The target is HERV-H LTR-associating protein 2 from Esox lucius, possibly a single domain of it.

Target sequence: MRCWCFIYVILLMELQVFSQEIVQGFLGENVILPCTYVEKLPDYTVFWRYKDEKTVYDINAGKPYLNKQDPQFINRTSFFPNEWQNGNFSLILTYLKASDSGVYSCALPAVDIIHSVELSVQVRPTSQTKADPKSNSSVSIGGNTVRLFLFLFIISSFLK

Starting binder sequence: MELKDIFKGNDSFKWRADLFLYIQENVKNEKEKEKFLKELEEQLDYLKEELKELRKDPDYGFENVRRIQFLKRVIKTLKKIYKALKAQ

Computed backbone of the complex, before any changes:
């Protein structure tokens, strides 16, 4: 019994909720997908992926490598190369389409880190919209939060 | 299921749930605990070797970074579990 509680705590502590950044974009407009690192990288190699599958943009040792870029993103991607020395590998995605919504991952192999952001592409309101934001954290349940609840249900079943 | 099968995927929740169930099923007394600790040492050595080979891959890419990040998290957690079980 005490052994189970101890292992449960270890496993739960490693499951800290990932606060996945949500970036809002609007149809036909441009957006910046953030990817920054606090320190200077030893080389400028970056892998951008859509849904961890489709190649959005690759930089290999400071050089663009677009031969495997998914057709969805052709001619709609760029960077801020003068910001790479500051650890800023943010991606500009232009002329947004509804199909662009989803999770984008920025992998930095020099430091073994992946940053992820979720892009939500919406229609920009054409009439005056009330600036009355309803932020409700219970409405913003992400995939990691749902998986955490499922994990807790599994554990609680064994504790009964 | 074998201990090694738990770490073949990349899902952070699934491997933790599978490991908890594995330990609950296979670690019920002191003898089974000692056996598990030996299995865990062997698994840690295997995962550390996989991590090294991923870094040396001539086709190094996004999937390598993803797998390395996963393995580093797994190894860190398994070391904590090993230390905790050995101290009991």
């Amino acid at each position: 019994m005490r052994c189970w509680c101890f292992i449960y705590v270890i496993l739960l502590m490693e499951l800290q909720v990932f606060s996945q950044e949500i970036v809002q974009g609007f149809l036909g407009e441009n957006v910046i997908l953030p990817c920054t690192y606090v320190e200077k990288l030893p080389d400028y190699t970056v892998f951008w992926r859509y849904k961890d599958e489709k190649t959005v943009y690759d930089i290999n040792a400071g050089k663009p490598y677009l031969n495997k870029q998914d057709p969805q993103f052709i001619n709609r991607t760029s960077f801020f190369p003068n910001e790479w020395q500051n650890g800023n590998f943010s991606l500009i995605l232009t002329y947004l389409k509804a199909s662009d919504s989803g999770v984008y991952s920025c992998a930095l192999p020099a430091v073994d880190i992946i940053h992820s952001v979720e892009l939500s592409v919406q229609v920009r309101p054409t009439s005056q919209t009330k600036a009355d934001p309803k932020s409700n954290s219970s409405v913003s349940i992400g995939g990691n939060t749902v998986r955490l609840f499922l994990f807790l249900f599994i554990i609680s079943s064994f504790l009964k | 299921m074998e201990l090694k099968d738990i770490f073949k995927g990349n899902d952070s929740f699934k491997w933790r749930a599978d490991l908890f169930l594995y330990i609950q099923e296979n670690v019920k007394n002191e003898k089974e605990k000692e056996k598990f600790l030996k299995e865990l040492e062997e698994q840690l050595d295997y995962l550390k070797e996989e991590l090294k080979e991923l870094r040396k891959d001539p086709d190094y890419g996004f999937e390598n970074v993803r797998r390395i990040q996963f393995l580093k998290r797994v190894i860190k957690t398994l070391k904590k579990i090993y230390k905790a079980l050995k101290a009991q």

Every structure here is a prediction, and every binding outcome is inferred from those structures rather than measured.

What does p.Arg16Phe do in the binder's second helix?

Result: Predicted binding is essentially unchanged, so the starting design remains the running best. Like arginine, phenylalanine lies against target Leu11 and Glu14, but it exchanges Leu15 and Phe151 for Phe18. This largely hydrophobic patch seems to accept either arginine's long carbon chain or a ring.

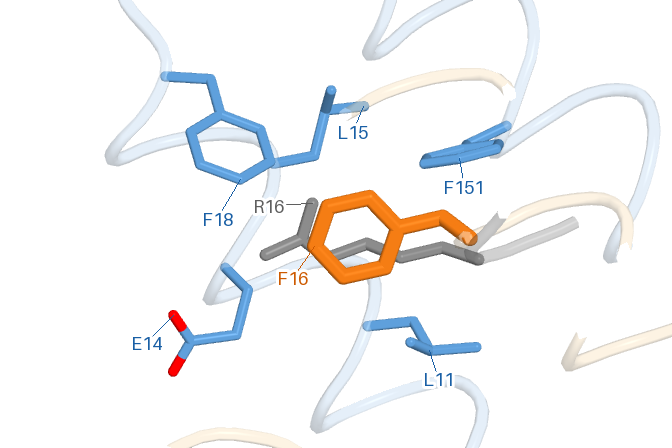
Binder p.Arg16Phe near target Leu11, Glu14, Leu15, Phe18 and Phe151, with the old side chain gray, the new one orange and target residues blue. Throughout, dashed lines are the polar contacts of just the one model drawn; the text goes by what most predictions agree on, which may be fewer bonds.

How does the binder fare with p.Leu19Ile, p.Arg55Trp and p.Arg66Asn, spread over three helices?

Result: The predicted effect is strongly negative, and the variant is dropped. Binder Leu19 only grazes the target, but Arg55 and Arg66 form salt bridges with target Asp112 and Asp52. Losing both positive charges is a plausible cause, though the variant has no reliable placement from which to read new contacts.

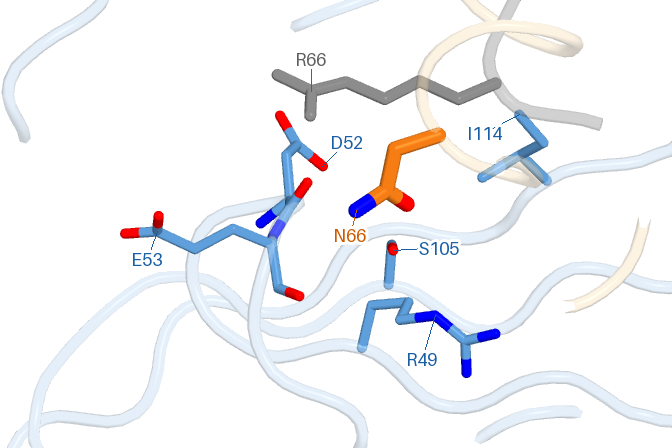
Binder p.Arg66Asn near target Arg49, Asp52 and Ile114.

What if p.Arg16Phe is combined with nearby p.Phe13Tyr and with p.Gln69Phe in the fourth helix?

Result: Together they are predicted to strengthen binding, and all three enter the running best. Binder Tyr13 keeps the old packing and adds a hydrogen bond to target Arg147, while Phe16 covers target Leu11, Glu14 and Leu15. Where glutamine reached only target Ile114, Phe69 also meets Ile113, a sensible match of ring to hydrophobic strand. Since p.Arg16Phe alone was neutral, the gain probably involves the other edits.

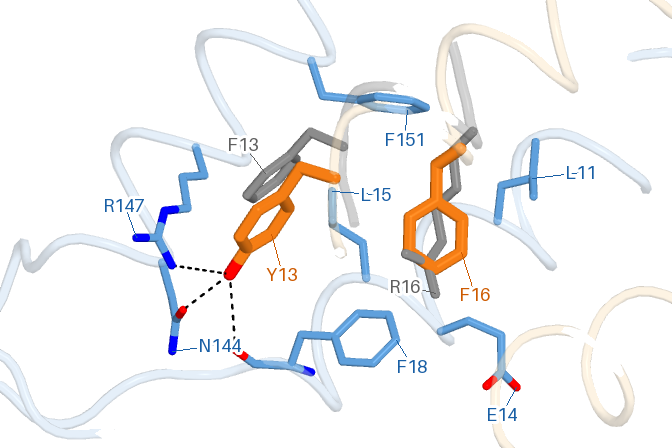
Binder p.Arg16Phe and p.Phe13Tyr near target Leu11, Glu14, Leu15 and Arg147.

What follows from shortening a fourth-helix side chain with p.Val65Ala?

Result: The predicted effect is negligible, and valine stays. It rests on target Ala107, Pro109, Asp112 and Ile114, whereas alanine only brushes Ala107 and Ile114. Other contacts may compensate, as binder Tyr60 reaches target Phe47 and binder Lys72 pairs with target Asp112.

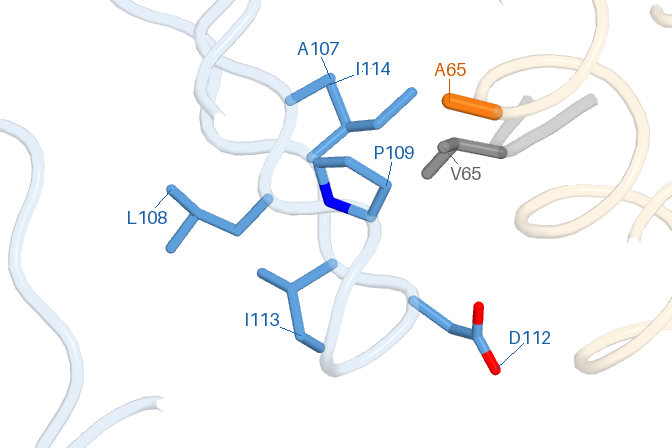
Binder p.Val65Ala near target Ala107, Pro109, Asp112 and Ile114.

How does p.Ser12Pro, at the start of the second helix, affect the design?

Result: This edit is predicted to strengthen binding and joins the running best. Serine has no lasting partner, but proline settles against target Phe18, and binder Tyr13 gains target Asn144 and Leu148. Proline pairs well with aromatic rings and fits a helix's first turn, so both packing and rigidity may help.

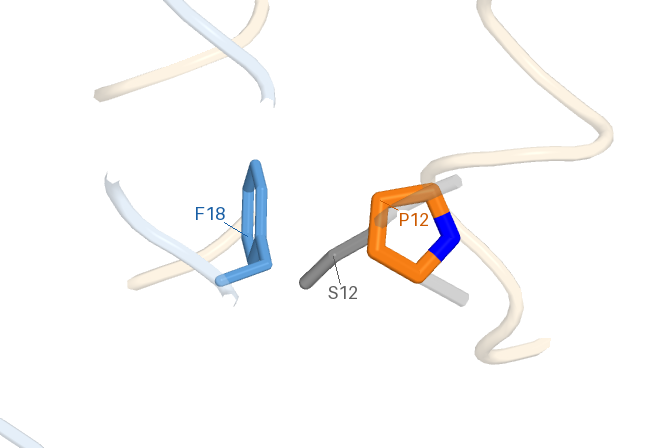
Binder p.Ser12Pro beside target Phe18.

What about p.Ile23Leu in the second helix, p.Phe69Leu in the fourth and p.Gln88Arg at the C-terminus?

Result: Binding is predicted to weaken sharply, so none is kept. Binder position 23 holds target Ile7 but loses Trp4. Position 69 gives up target Phe18 while contacting Asp112, Ile113 and Ile114, and Arg88 leans on target Phe6. Binder Phe70 also leaves target Phe18, so poorer coverage of the target's aromatic rings may explain the decline.

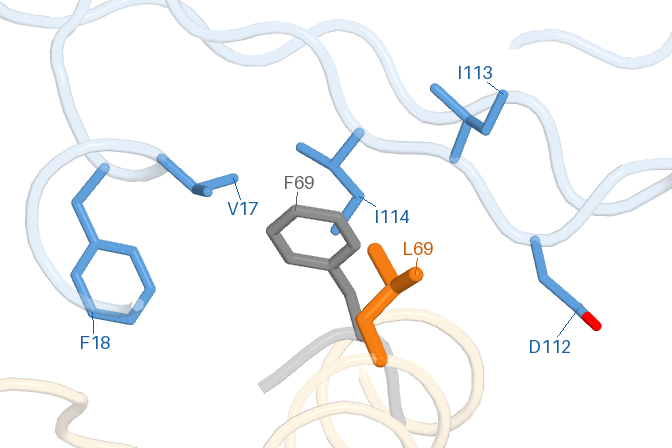
Binder p.Phe69Leu near target Phe18, Asp112, Ile113 and Ile114.

What happens when the second helix takes p.Pro12Leu, p.Tyr13Phe and p.Leu19Arg?

Result: The predicted effect is heavily negative, and the running best stands. The binder shifts on the target. Its residue 12 moves from target Phe18 to Leu15, its residue 13 leaves target Asn144, Arg147 and Leu148, and Arg19 finds no steady partner. Losing proline or adding charge near target Leu11 could each unsettle this helix.

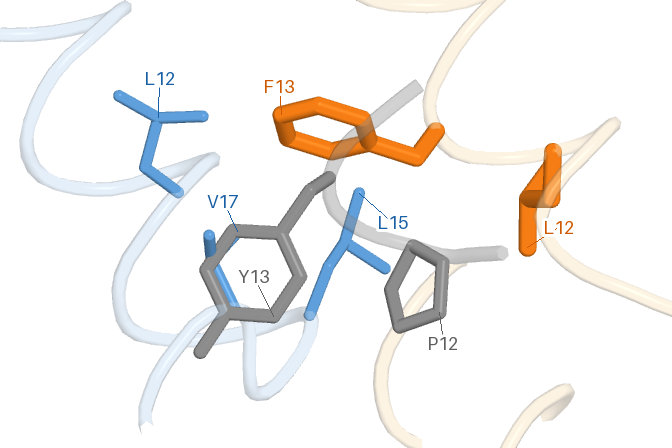
Binder p.Tyr13Phe and p.Pro12Leu near target Leu12, Leu15 and Val17, with the old binder superimposed on the new pose.

And what does p.Tyr13Phe do alone?

Result: Predicted binding hardly moves, and tyrosine is retained. Phenylalanine keeps target Leu15, Asn144 and Leu148, losing Arg147. The hydroxyl therefore looks dispensable, which points to p.Pro12Leu, p.Leu19Arg or the combination as the source of the previous loss.

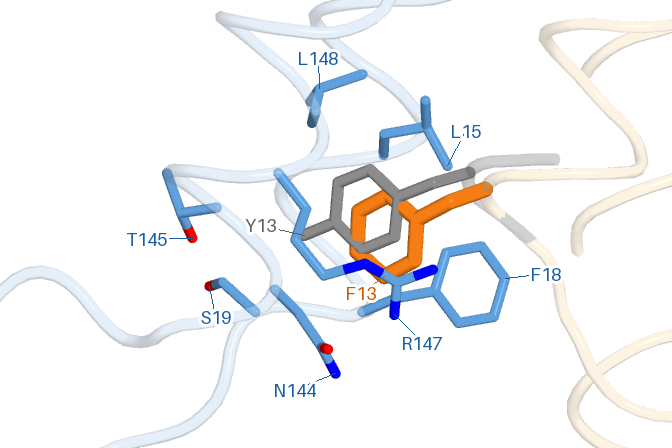
Binder p.Tyr13Phe near target Leu15, Asn144, Arg147 and Leu148.

Where do p.Trp15Leu in the second helix and p.Glu63Gln and p.Arg73Ala in the fourth take the design?

Result: The predicted effect is positive, making this the running best. Binder position 15 has no stable contact before or after. Gln63 gains a hydrogen bond to the backbone of target Asp52, and removing a negative charge near that acid may help. Ala73 keeps target Phe18 but loses Val17 and the salt bridge to Glu14, which binder Lys76 takes over. No single edit can be credited.

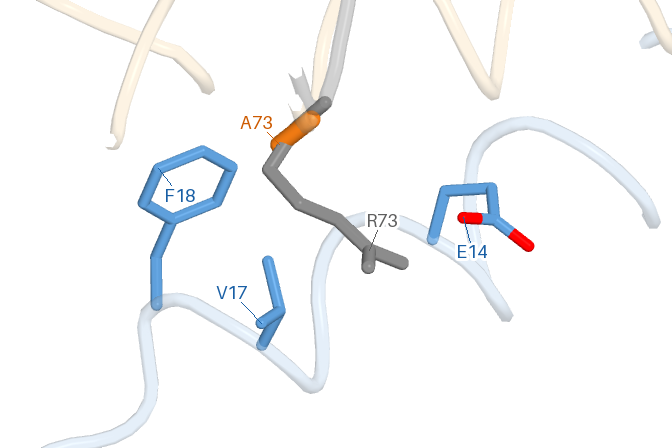
Binder p.Arg73Ala near target Glu14, Val17 and Phe18.

What comes of p.Phe16Tyr together with the fourth-helix edits p.Phe62Asn and p.Arg66Tyr?

Result: They are predicted to weaken binding greatly and are discarded. Binder Tyr16 keeps the old contacts and adds target Phe151. Binder Phe62, however, spans target Phe47, Arg49, Asp52, Ser105, Ala107 and Ile114, while asparagine manages only Phe47 and a backbone hydrogen bond with Arg49. Tyr66 preserves packing but cannot form a salt bridge with target Asp52. These losses on the target's strand face are the likeliest cause.

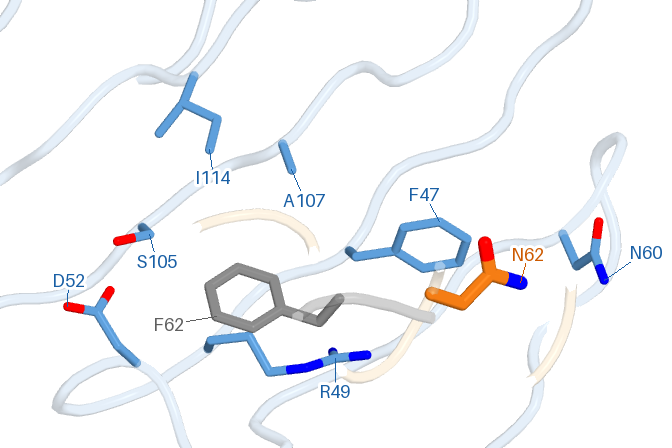
Binder p.Phe62Asn near target Phe47, Arg49, Asp52, Ser105, Ala107 and Ile114.

How do p.Phe16Leu and p.Leu21Trp in the second helix work with terminal p.Gln88Ala?

Result: Here the predicted effect is negative, and the edits are left behind. Binder Leu16 loses target Glu14 but gains Tyr8, Leu12 and Phe151. Trp21 reaches target Phe158 where leucine had no steady contact, and Ala88 lets go of target Cys3. Binder Tyr13 and Phe20 lose target Leu15 and Leu11 respectively, so the new packing may come at the expense of the old.

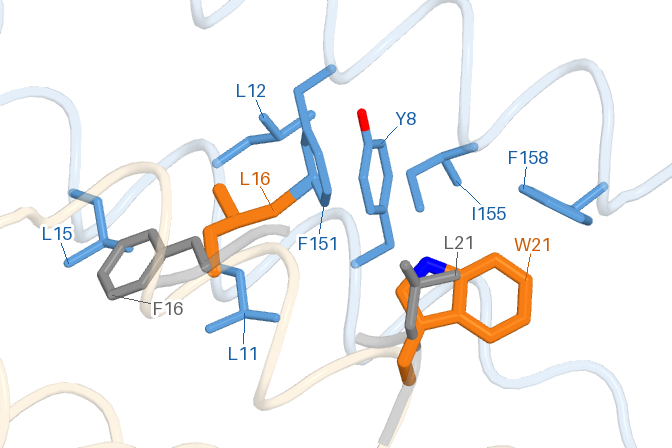
Binder p.Phe16Leu and p.Leu21Trp near target Tyr8, Leu11, Leu12, Leu15, Phe151 and Phe158.

What is the effect of p.Phe16Trp, p.Phe20Glu and p.Gln24Ala, along one face of the second helix?

Result: Predicted binding weakens markedly, leaving the running best in place. Binder Phe20 nestles among target Trp4, Ile7, Tyr8, Leu11, Ile154 and Phe158, but glutamate touches only Leu11 and Phe151. A charge in such oily surroundings is probably costly. Trp16 also loses target Glu14 and Ala24 loses target Trp4, so the blame may be shared.

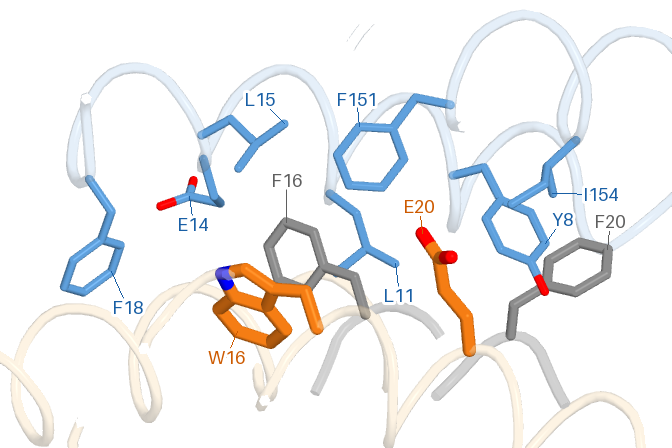
Binder p.Phe20Glu and p.Phe16Trp near target Tyr8, Leu11, Leu15, Phe151 and Ile154.

How does the fourth helix respond to p.Phe62Gln, p.Gln63Asp and p.Ala73Glu?

Result: This variant is predicted to weaken binding and is set aside. Binder Gln62 keeps target Arg49, Ala107 and Ile114 but loses Phe47, Asp52 and Ser105. Asp63 forfeits the hydrogen bond to target Asp52, and Glu73 brings a like charge close to target Glu14. Thinner packing and repulsion could both contribute.

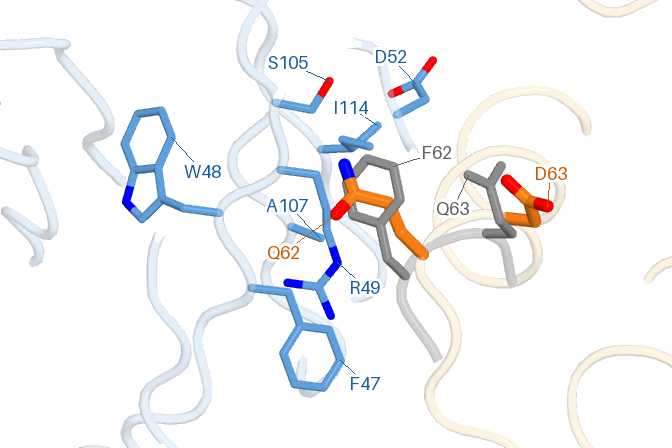
Binder p.Phe62Gln and p.Gln63Asp near target Phe47, Arg49, Asp52, Ala107 and Ile114.

What if hydrophobic residues are exchanged for others, with p.Leu19Phe, p.Ile23Leu and p.Phe62Ile?

Result: A large negative effect is predicted, and nothing carries forward. Binder position 19 still only skims target Leu11, and Leu23 adds target Trp4 to Ile7. Ile62 leaves the ring's old site, making a backbone hydrogen bond with target Arg49 and touching Lys54. Binder Arg55 also loses its salt bridge to target Asp112. Hydrophobicity alone may not replace a flat ring at 62.

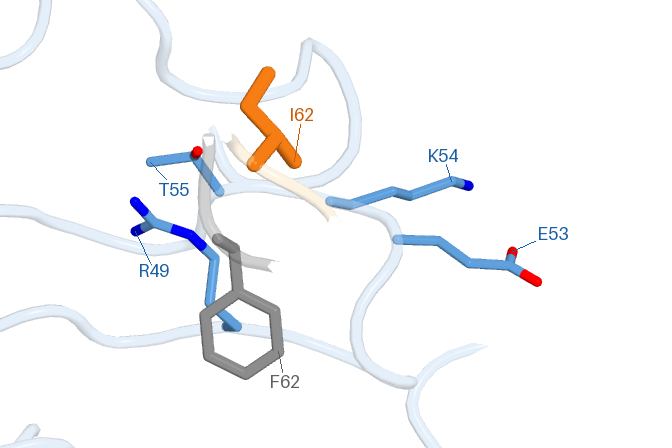
Binder p.Phe62Ile near target Arg49 and Lys54, with the old binder superimposed on the new pose.

What do p.Lys28Ile in a loop and p.Ile68Arg and p.Leu85Val in the fourth helix bring?

Result: The trio is predicted to strengthen binding and becomes the running best. Binder position 28 stays peripheral. Arg68 preserves isoleucine's packing on target Asp112 and adds a salt bridge, while binder Lys72 loses its own. Val85 moves from target Cys3 and Ile7 to Trp4, which binder Ile23 and Val27 also join. Either the new charge pair or this cluster could account for the gain.

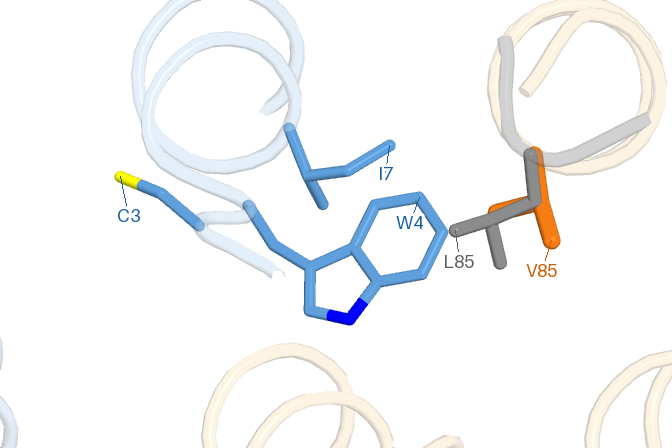
Binder p.Leu85Val near target Cys3, Trp4 and Ile7.

That variant is the overall best, with a confidently modelled interface and far stronger predicted binding than the start. It carries p.Ser12Pro, p.Phe13Tyr, p.Trp15Leu, p.Arg16Phe, p.Lys28Ile, p.Glu63Gln, p.Ile68Arg, p.Gln69Phe, p.Arg73Ala and p.Leu85Val.

Final binder sequence: MELKDIFKGNDPYKLFADLFLYIQENVINEKEKEKFLKELEEQLDYLKEELKELRKDPDYGFQNVRRRFFLKAVIKTLKKIYKAVKAQ

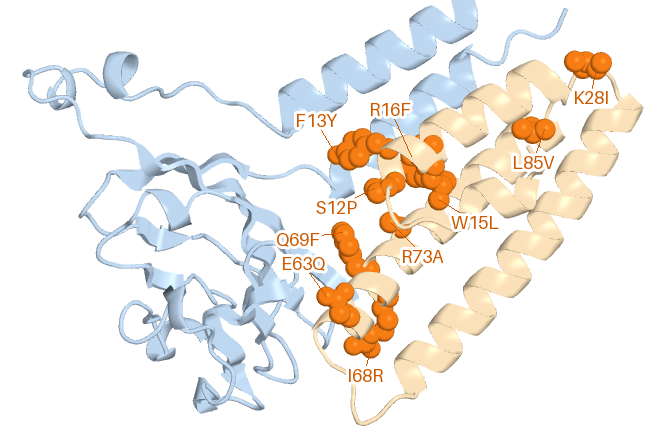
The final complex, with the target pale blue, the binder pale orange and side chains that differ from the start as orange spheres.

So what does this target want? Along its N-terminal stretch, from Trp4 to Phe18, the predictions favor hydrophobic cover from binder Pro12, an aromatic residue at 13, Phe20 and Ile23, with phenylalanine or arginine at 16. On its strands they favor rings at binder 62 and 69, while 65 tolerates alanine. They also favor positive side chains facing its acids: binder Arg55 and Arg68 at target Asp112, Arg66 at Asp52, and Lys76 and Lys80 at Glu14.

The predictions disfavor acids at binder 20, 63 and 73, and replacing Phe62 or Arg66. Variants altering binder Leu19 or Ile23 also fare badly, for reasons their contacts leave unclear. Among the improvements only p.Ser12Pro is isolated, so most of these preferences are inferred from edits made together.